The target is a DUF1801 domain-containing protein from Actinomycetes. Its binding site spans several strands and neighbouring loops.

Target sequence: MPYPKRDNPDDYFDRLEPHQRPHLDQLRAISNEYVDRVSEELRWNQPAYIADGTQWMLQAFKNHCSLRFTPAFFESWQQTVANAGYEHGAGFLKIRYDQEVPADLCRQLIDAKLSDAKLSE

The starting design, a two-helix minibinder of 68 residues: SRAEIRRRNREALRRVDRKFDELWARLEERALREGFSDEEEERLSSALLARAERQRAEIKRYYAALLQ

In silico complex, binder last:
């Protein structure tokens, strides 16, 4: 079973595969810069950053990891992500493990999400 | 009372969250059993997240109207 149930966020990161760990640890560190406005919890057996509902999530896959938002929020960011050299889905930034984590871009996305949550709710 | 409305709102949101936790667990089991690619799993999980957020938003709107 490659997806055992995790007990809490620390357990999730403790059980990452070695090739995933540097990237997911870095994304966790970036996310934890925002603990004055969100709490780190597990949702769907994944790290989630919660205020009034989930604001973003981290996901680890075999060959990439993702910083996940909603499609409604992320639509306006898709071109910026592509211009920075990263793939994306409708609501998420994809980072292959052979790429660097785009830390400044991740912060820009999170900053924008938290600003929009105040205005769009 | 307003306190009761807020309590019911929180309970309804917790029920939705539990529902989608179970749906997510089933998606993970299918992905392992059927050998989903990362792309397939990510696409299906994104759809599930969008459904969850829509149901949470509907619940929040309902209870916000009761507090008017």
């Amino acid at each position: 079973m490659p997806y055992p149930k995790r007990d809490n966020p620390d357990d999730y990161f403790d059980r990452l595969e070695p090739h995933q760990r540097p990237h997911l640890d870095q994304l966790r560190a970036i996310s934890n810069e925002y603990v004055d406005r969100v709490s780190e919890e597990l949702r769907w057996n994944q790290p989630a950053y919660i205020a009034d509902g989930t604001q973003w999530m981290l996901q680890a896959f075999k060959n990439h990891c993702s910083l996940r938002f909603t499609p409604a929020f992320f639509e306006s960011w898709q071109q910026t992500v592509a211009n920075a050299g990263y793939e994306h889905g409708a609501g998420f930034l994809k980072i292959r493990y052979d790429q660097e984590v785009p830390a400044d871009l991740c912060r820009q996305l999170i900053d924008a999400k938290l600003s929009d949550a105040k205005l769009s709710e | 009372s307003r306190a009761e409305i807020r309590r019911r709102n929180r309970e309804a949101l917790r029920r939705v969250d539990r529902k989608f936790d179970e749906l997510w667990a089933r998606l993970e089991e299918r992905a392992l059993r059927e050998g989903f690619s990362d792309e397939e799993e990510e696409r299906l999980s994104s759809a599930l997240l969008a459904r969850a957020e829509r149901q949470r938003a509907e619940i929040k709107r309902y209870y916000a109207a009761l507090l008017q």

Both helices rest on the target's W44, and helix 2 also meets the target's stretch from F61 to R68. Every structure and outcome here comes from computation, and none has been measured. Each mutant is made from, and compared with, the best design so far.

What does E42R, in helix 2, do? It comes out behind in the prediction. The original glutamate lies against the target's F61, H64 and F92, hydrogen-bonds to H64 and S66, and forms a salt bridge with R68. Arginine probably repels R68, although the mutant cannot be placed reliably enough to show this.

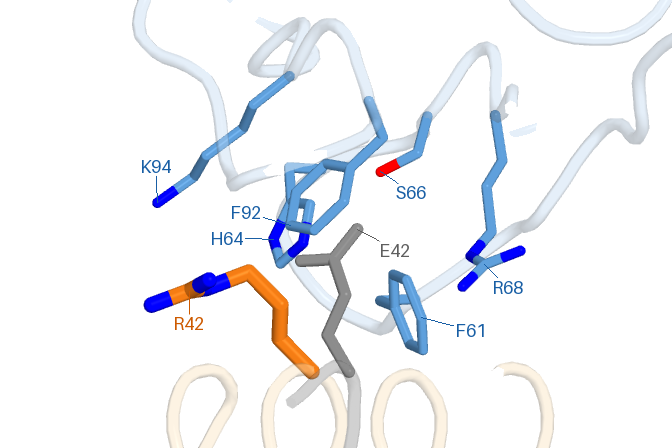
E42R near the target's H64, S66 and R68, with the old side chain gray, the new one orange and target residues blue. Dashes in these pictures mark polar contacts in a single prediction; the text counts only contacts that most of the models share.

How about D38F, one turn earlier? Predicted affinity is far lower. The aspartate touches the target's F61 and H64 and hydrogen-bonds to the backbone of K62 and N63. Phenylalanine cannot make those bonds, a likely cause, though the mutant's binding mode is uncertain.

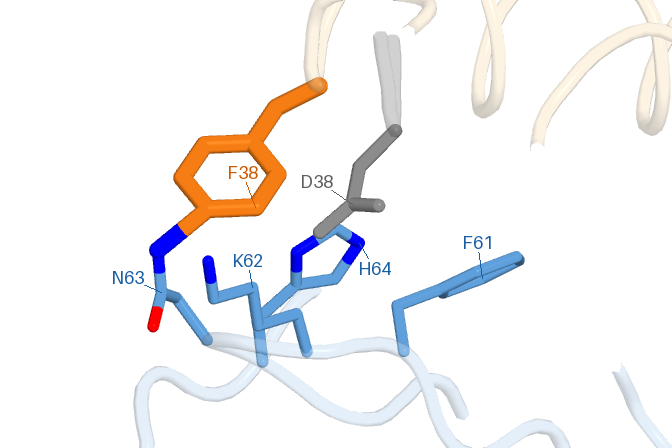
D38F beside target residues F61 to H64.

What follows from W24M, in helix 1? This mutant is a far better predicted binder and is carried forward. Methionine gives up tryptophan's hydrogen bond to the backbone of target W44 but still packs against W44 and Q46. Elsewhere, the binder's D17 gains a hydrogen bond to target W44, its D21 bonds to the target's N45 backbone, and its A25 meets target K5. A slimmer, flexible side chain may let the helix settle more closely.

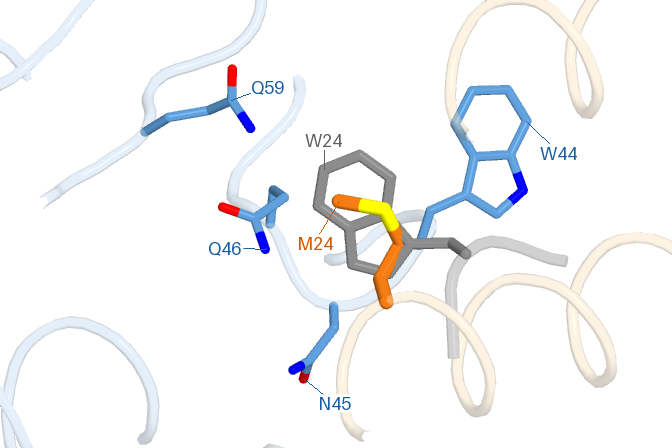
W24M with the target's W44, N45 and Q46.

How does E42F fare in this background? It is predicted to be strongly deleterious, and no dependable pose emerges. A ring might seem suited to the target's F61 and F92, but it cannot replace glutamate's bonds to H64, S66 and R68, which appear to matter more.

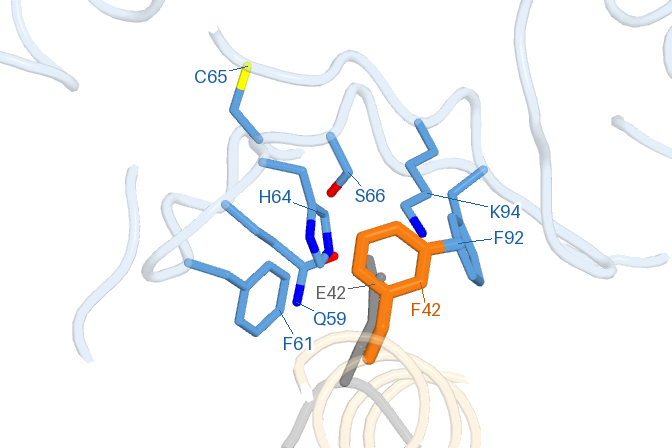
E42F among the target's F61, H64, S66 and F92.

And E42K? It comes out far behind in the prediction. Lysine still touches the target's F61 and F92 and hydrogen-bonds to H64 and S66, but the salt bridge to R68 is gone. Taken together, these replacements suggest that position 42 needs its negative charge.

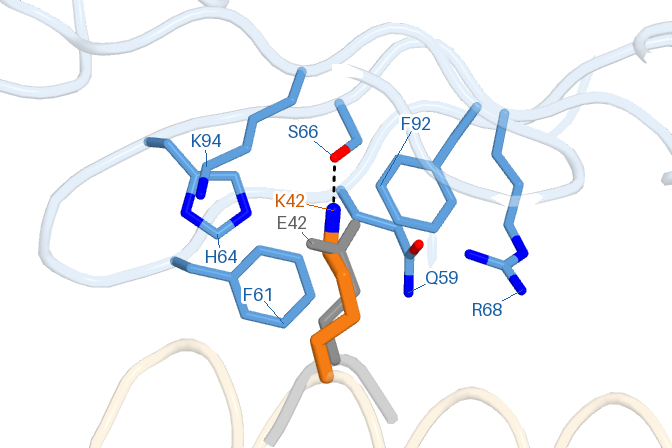
E42K with the target's H64, S66 and R68.

What would you expect of D38I? It is expected to reduce affinity sharply. Aspartate fits along target residues F61 to H64, bonding to the backbone and to the histidine, whereas isoleucine touches only N63. The binder's E42 also trades target S66 and R68 for K94. As with phenylalanine, a nonpolar side chain seems unable to anchor this loop.

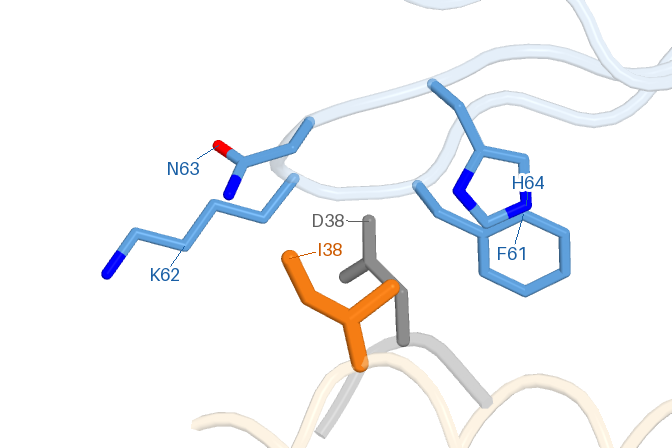
D38I beside the target's K62, N63 and H64.

Where does A25M, in helix 1, land? It is predicted to be roughly neutral, so alanine stays. Methionine keeps the contact with target K5 and adds P4, while the binder's L32 reaches target P2. Extra contact alone evidently need not improve a design.

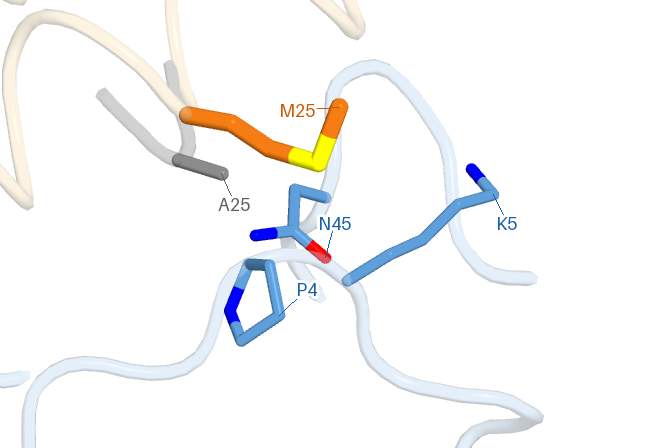
A25M near the target's P4, K5 and N45.

What happens with R56G, in helix 2? Predicted affinity is much lower. The arginine sits close to the target's like-charged R43, yet also packs against W44, and glycine makes no lasting contact. The lost packing, perhaps with glycine's tendency to loosen helices, seems to outweigh any relief from repulsion.

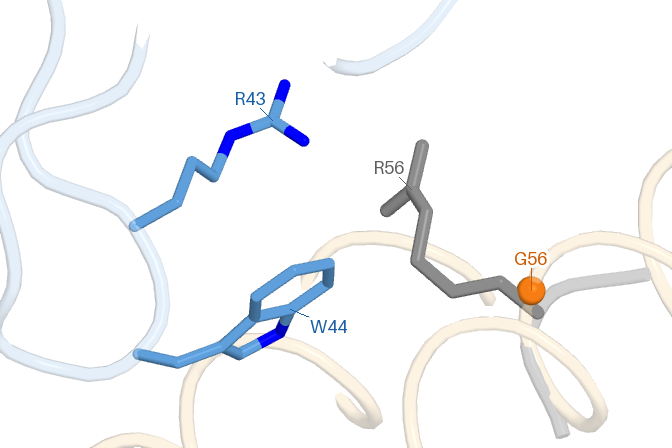
R56G beside the target's R43 and W44.

What of E41R, on the same helix? The mutant is a much poorer predicted binder. Either side chain rests on target F61, but the binder's D38 loses its hydrogen bonds to target H64 while gaining one to N63. The charge reversal may therefore act indirectly, by disturbing that neighbouring anchor.

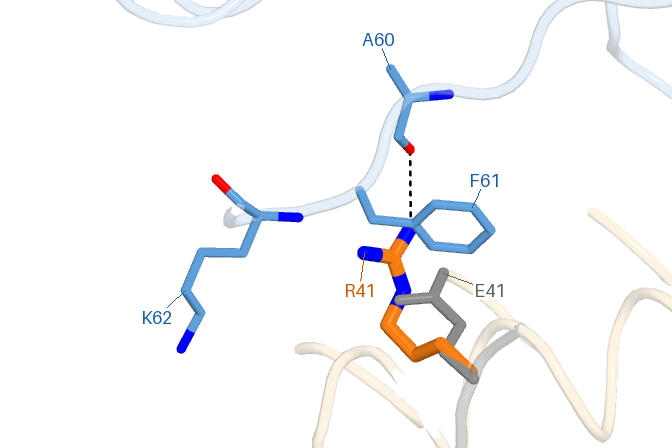
E41R with the target's A60, F61 and K62.

How does helix 1 respond to F20S? The mutation is predicted to be highly deleterious. Serine still touches target W44 but offers far less surface than a phenyl ring. The binder's D17 also loses its hydrogen bond to that tryptophan, suggesting that the ring helps hold this patch in register.

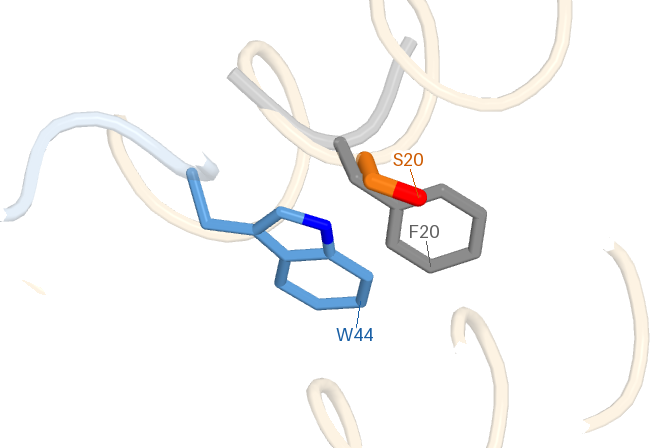
F20S against the target's W44.

And D17G, a turn earlier? It falls far behind in the prediction. Aspartate hydrogen-bonds to target W44, which glycine hardly reaches, and the binder's M24 loses contact with target Q46. Both the missing bond and a more flexible helix could contribute.

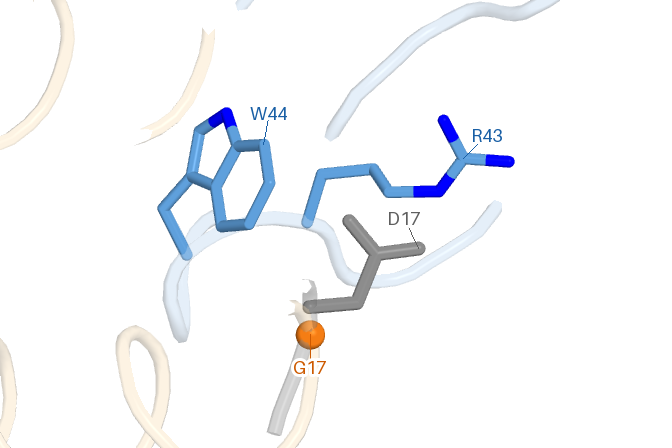
D17G near the target's R43 and W44.

Back on helix 2, what does E41Y bring? It is expected to reduce affinity greatly. Tyrosine keeps the packing on target F61 and adds a hydrogen bond to Q46, but the binder shifts. Its D17 lets go of target W44, and its D21 loses the target's W44 and N45 backbone. New bonds elsewhere apparently do not compensate. Like arginine, this larger residue seems to unsettle other contacts.

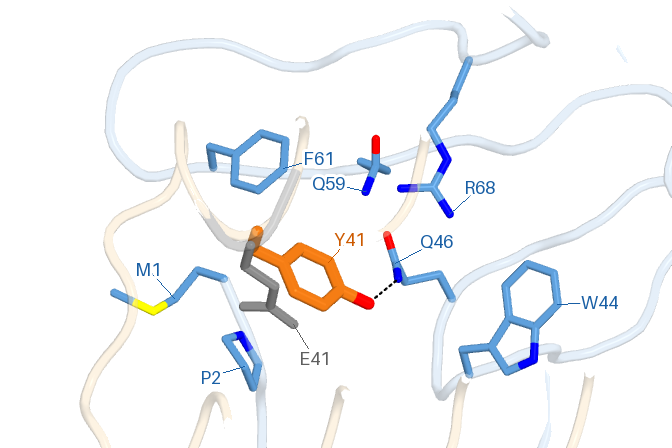
E41Y, with the old binder laid onto the new pose, and the target's W44, Q46 and F61.

What is the effect of M24Y? Predicted affinity is far lower. Tyrosine touches the target's W44 and Q46 just as methionine does, but the binder's D17 loses its bond to target W44, and its A25 leaves target K5. Both contacts were also absent with tryptophan here, so a bulky aromatic ring probably keeps helix 1 from seating well.

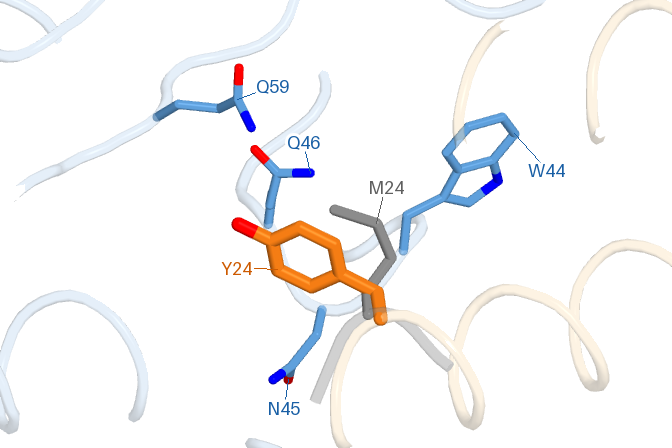
M24Y with the target's W44, N45 and Q46.

Further along helix 1, how does E29F do? It comes out ahead in the prediction and becomes the best design so far. Glutamate has no persistent partner, whereas phenylalanine lies against the target's M1, Y3 and P4. The binder's E22 and A25 also come to touch target Y3. The ring plausibly gives the target's N-terminal segment a nonpolar surface to gather on.

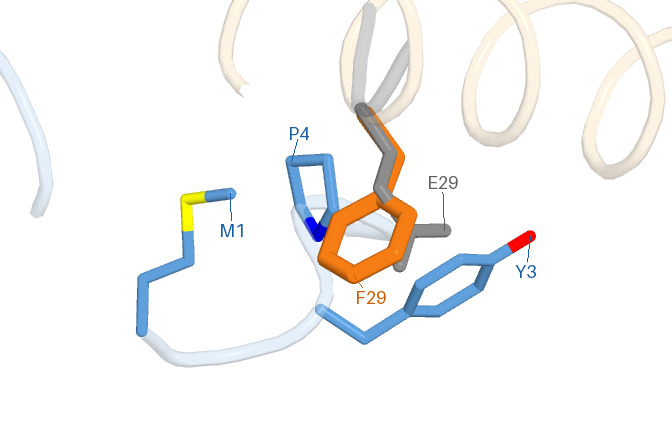
E29F beside the target's M1, Y3 and P4.

What comes of A52W, in helix 2? This is a far poorer predicted binder. Both alanine and tryptophan touch target W44, but in the mutant the binder's D17 and F20 lose hold of it. The large ring probably crowds a spot where the helices close around that residue.

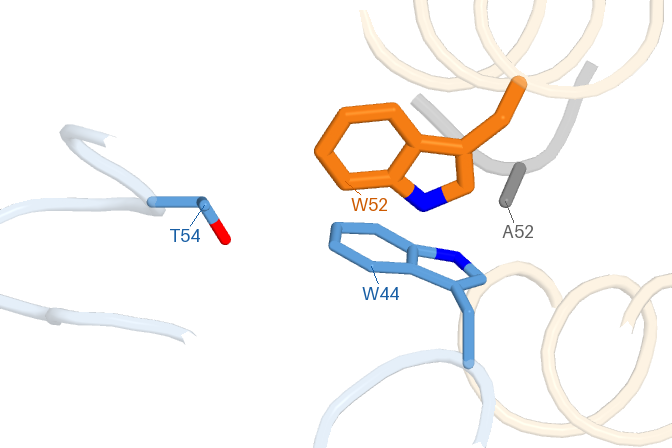
A52W near the target's W44 and T54.

How does E28H, in helix 1, turn out? It is predicted to be strongly deleterious. Glutamate packs against target P4 and forms a salt bridge with R6, while histidine keeps no stable contact. The binder's E22 also loses its bonds to target Y3 and K5, and its L32 leaves target M1. The acid likely helps pin the whole N-terminal segment.

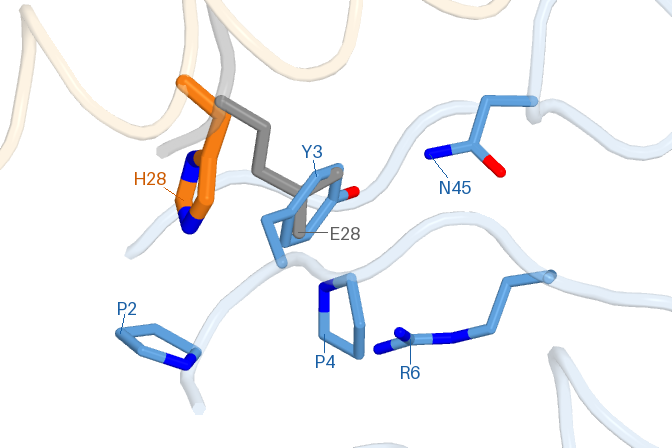
E28H with the target's Y3, P4 and R6.

The best design overall carries W24M and E29F, and its predicted affinity is far higher than that of the start: SRAEIRRRNREALRRVDRKFDELMARLEFRALREGFSDEEEERLSSALLARAERQRAEIKRYYAALLQ

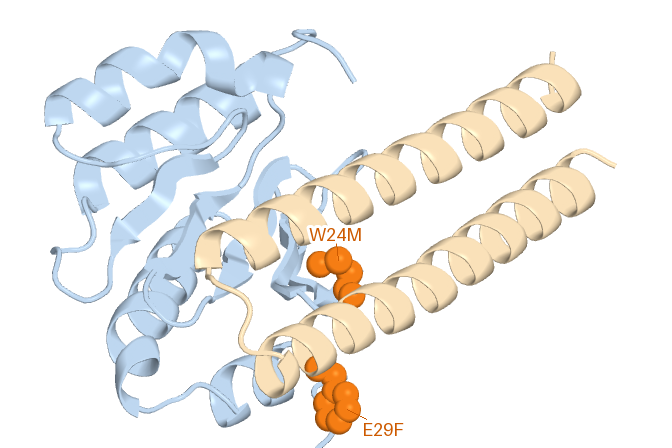
The final complex, with the target pale blue, the binder pale orange, and the side chains from W24M and E29F as orange spheres.

So what does this target want from a binder? Around the target's W44, the predictions favor a close enclosure built from the binder's hydrogen-bonding D17, aromatic F20, flexible M24, small A52 and long R56. Along the target's F61 to R68 stretch, they favor acids on the binder: D38 for the loop backbone, E42 for the salt bridge and hydrogen bonds, and E41 alongside. At the target's N-terminus, they favor the binder's acidic E28 and aromatic F29, while position 25 accepts alanine or methionine.

The predictions argue against positive or nonpolar replacements among the acids at binder positions 38 to 42, histidine at 28, bulky rings at 24 or 52, and trimming the side chains at 17, 20 or 56.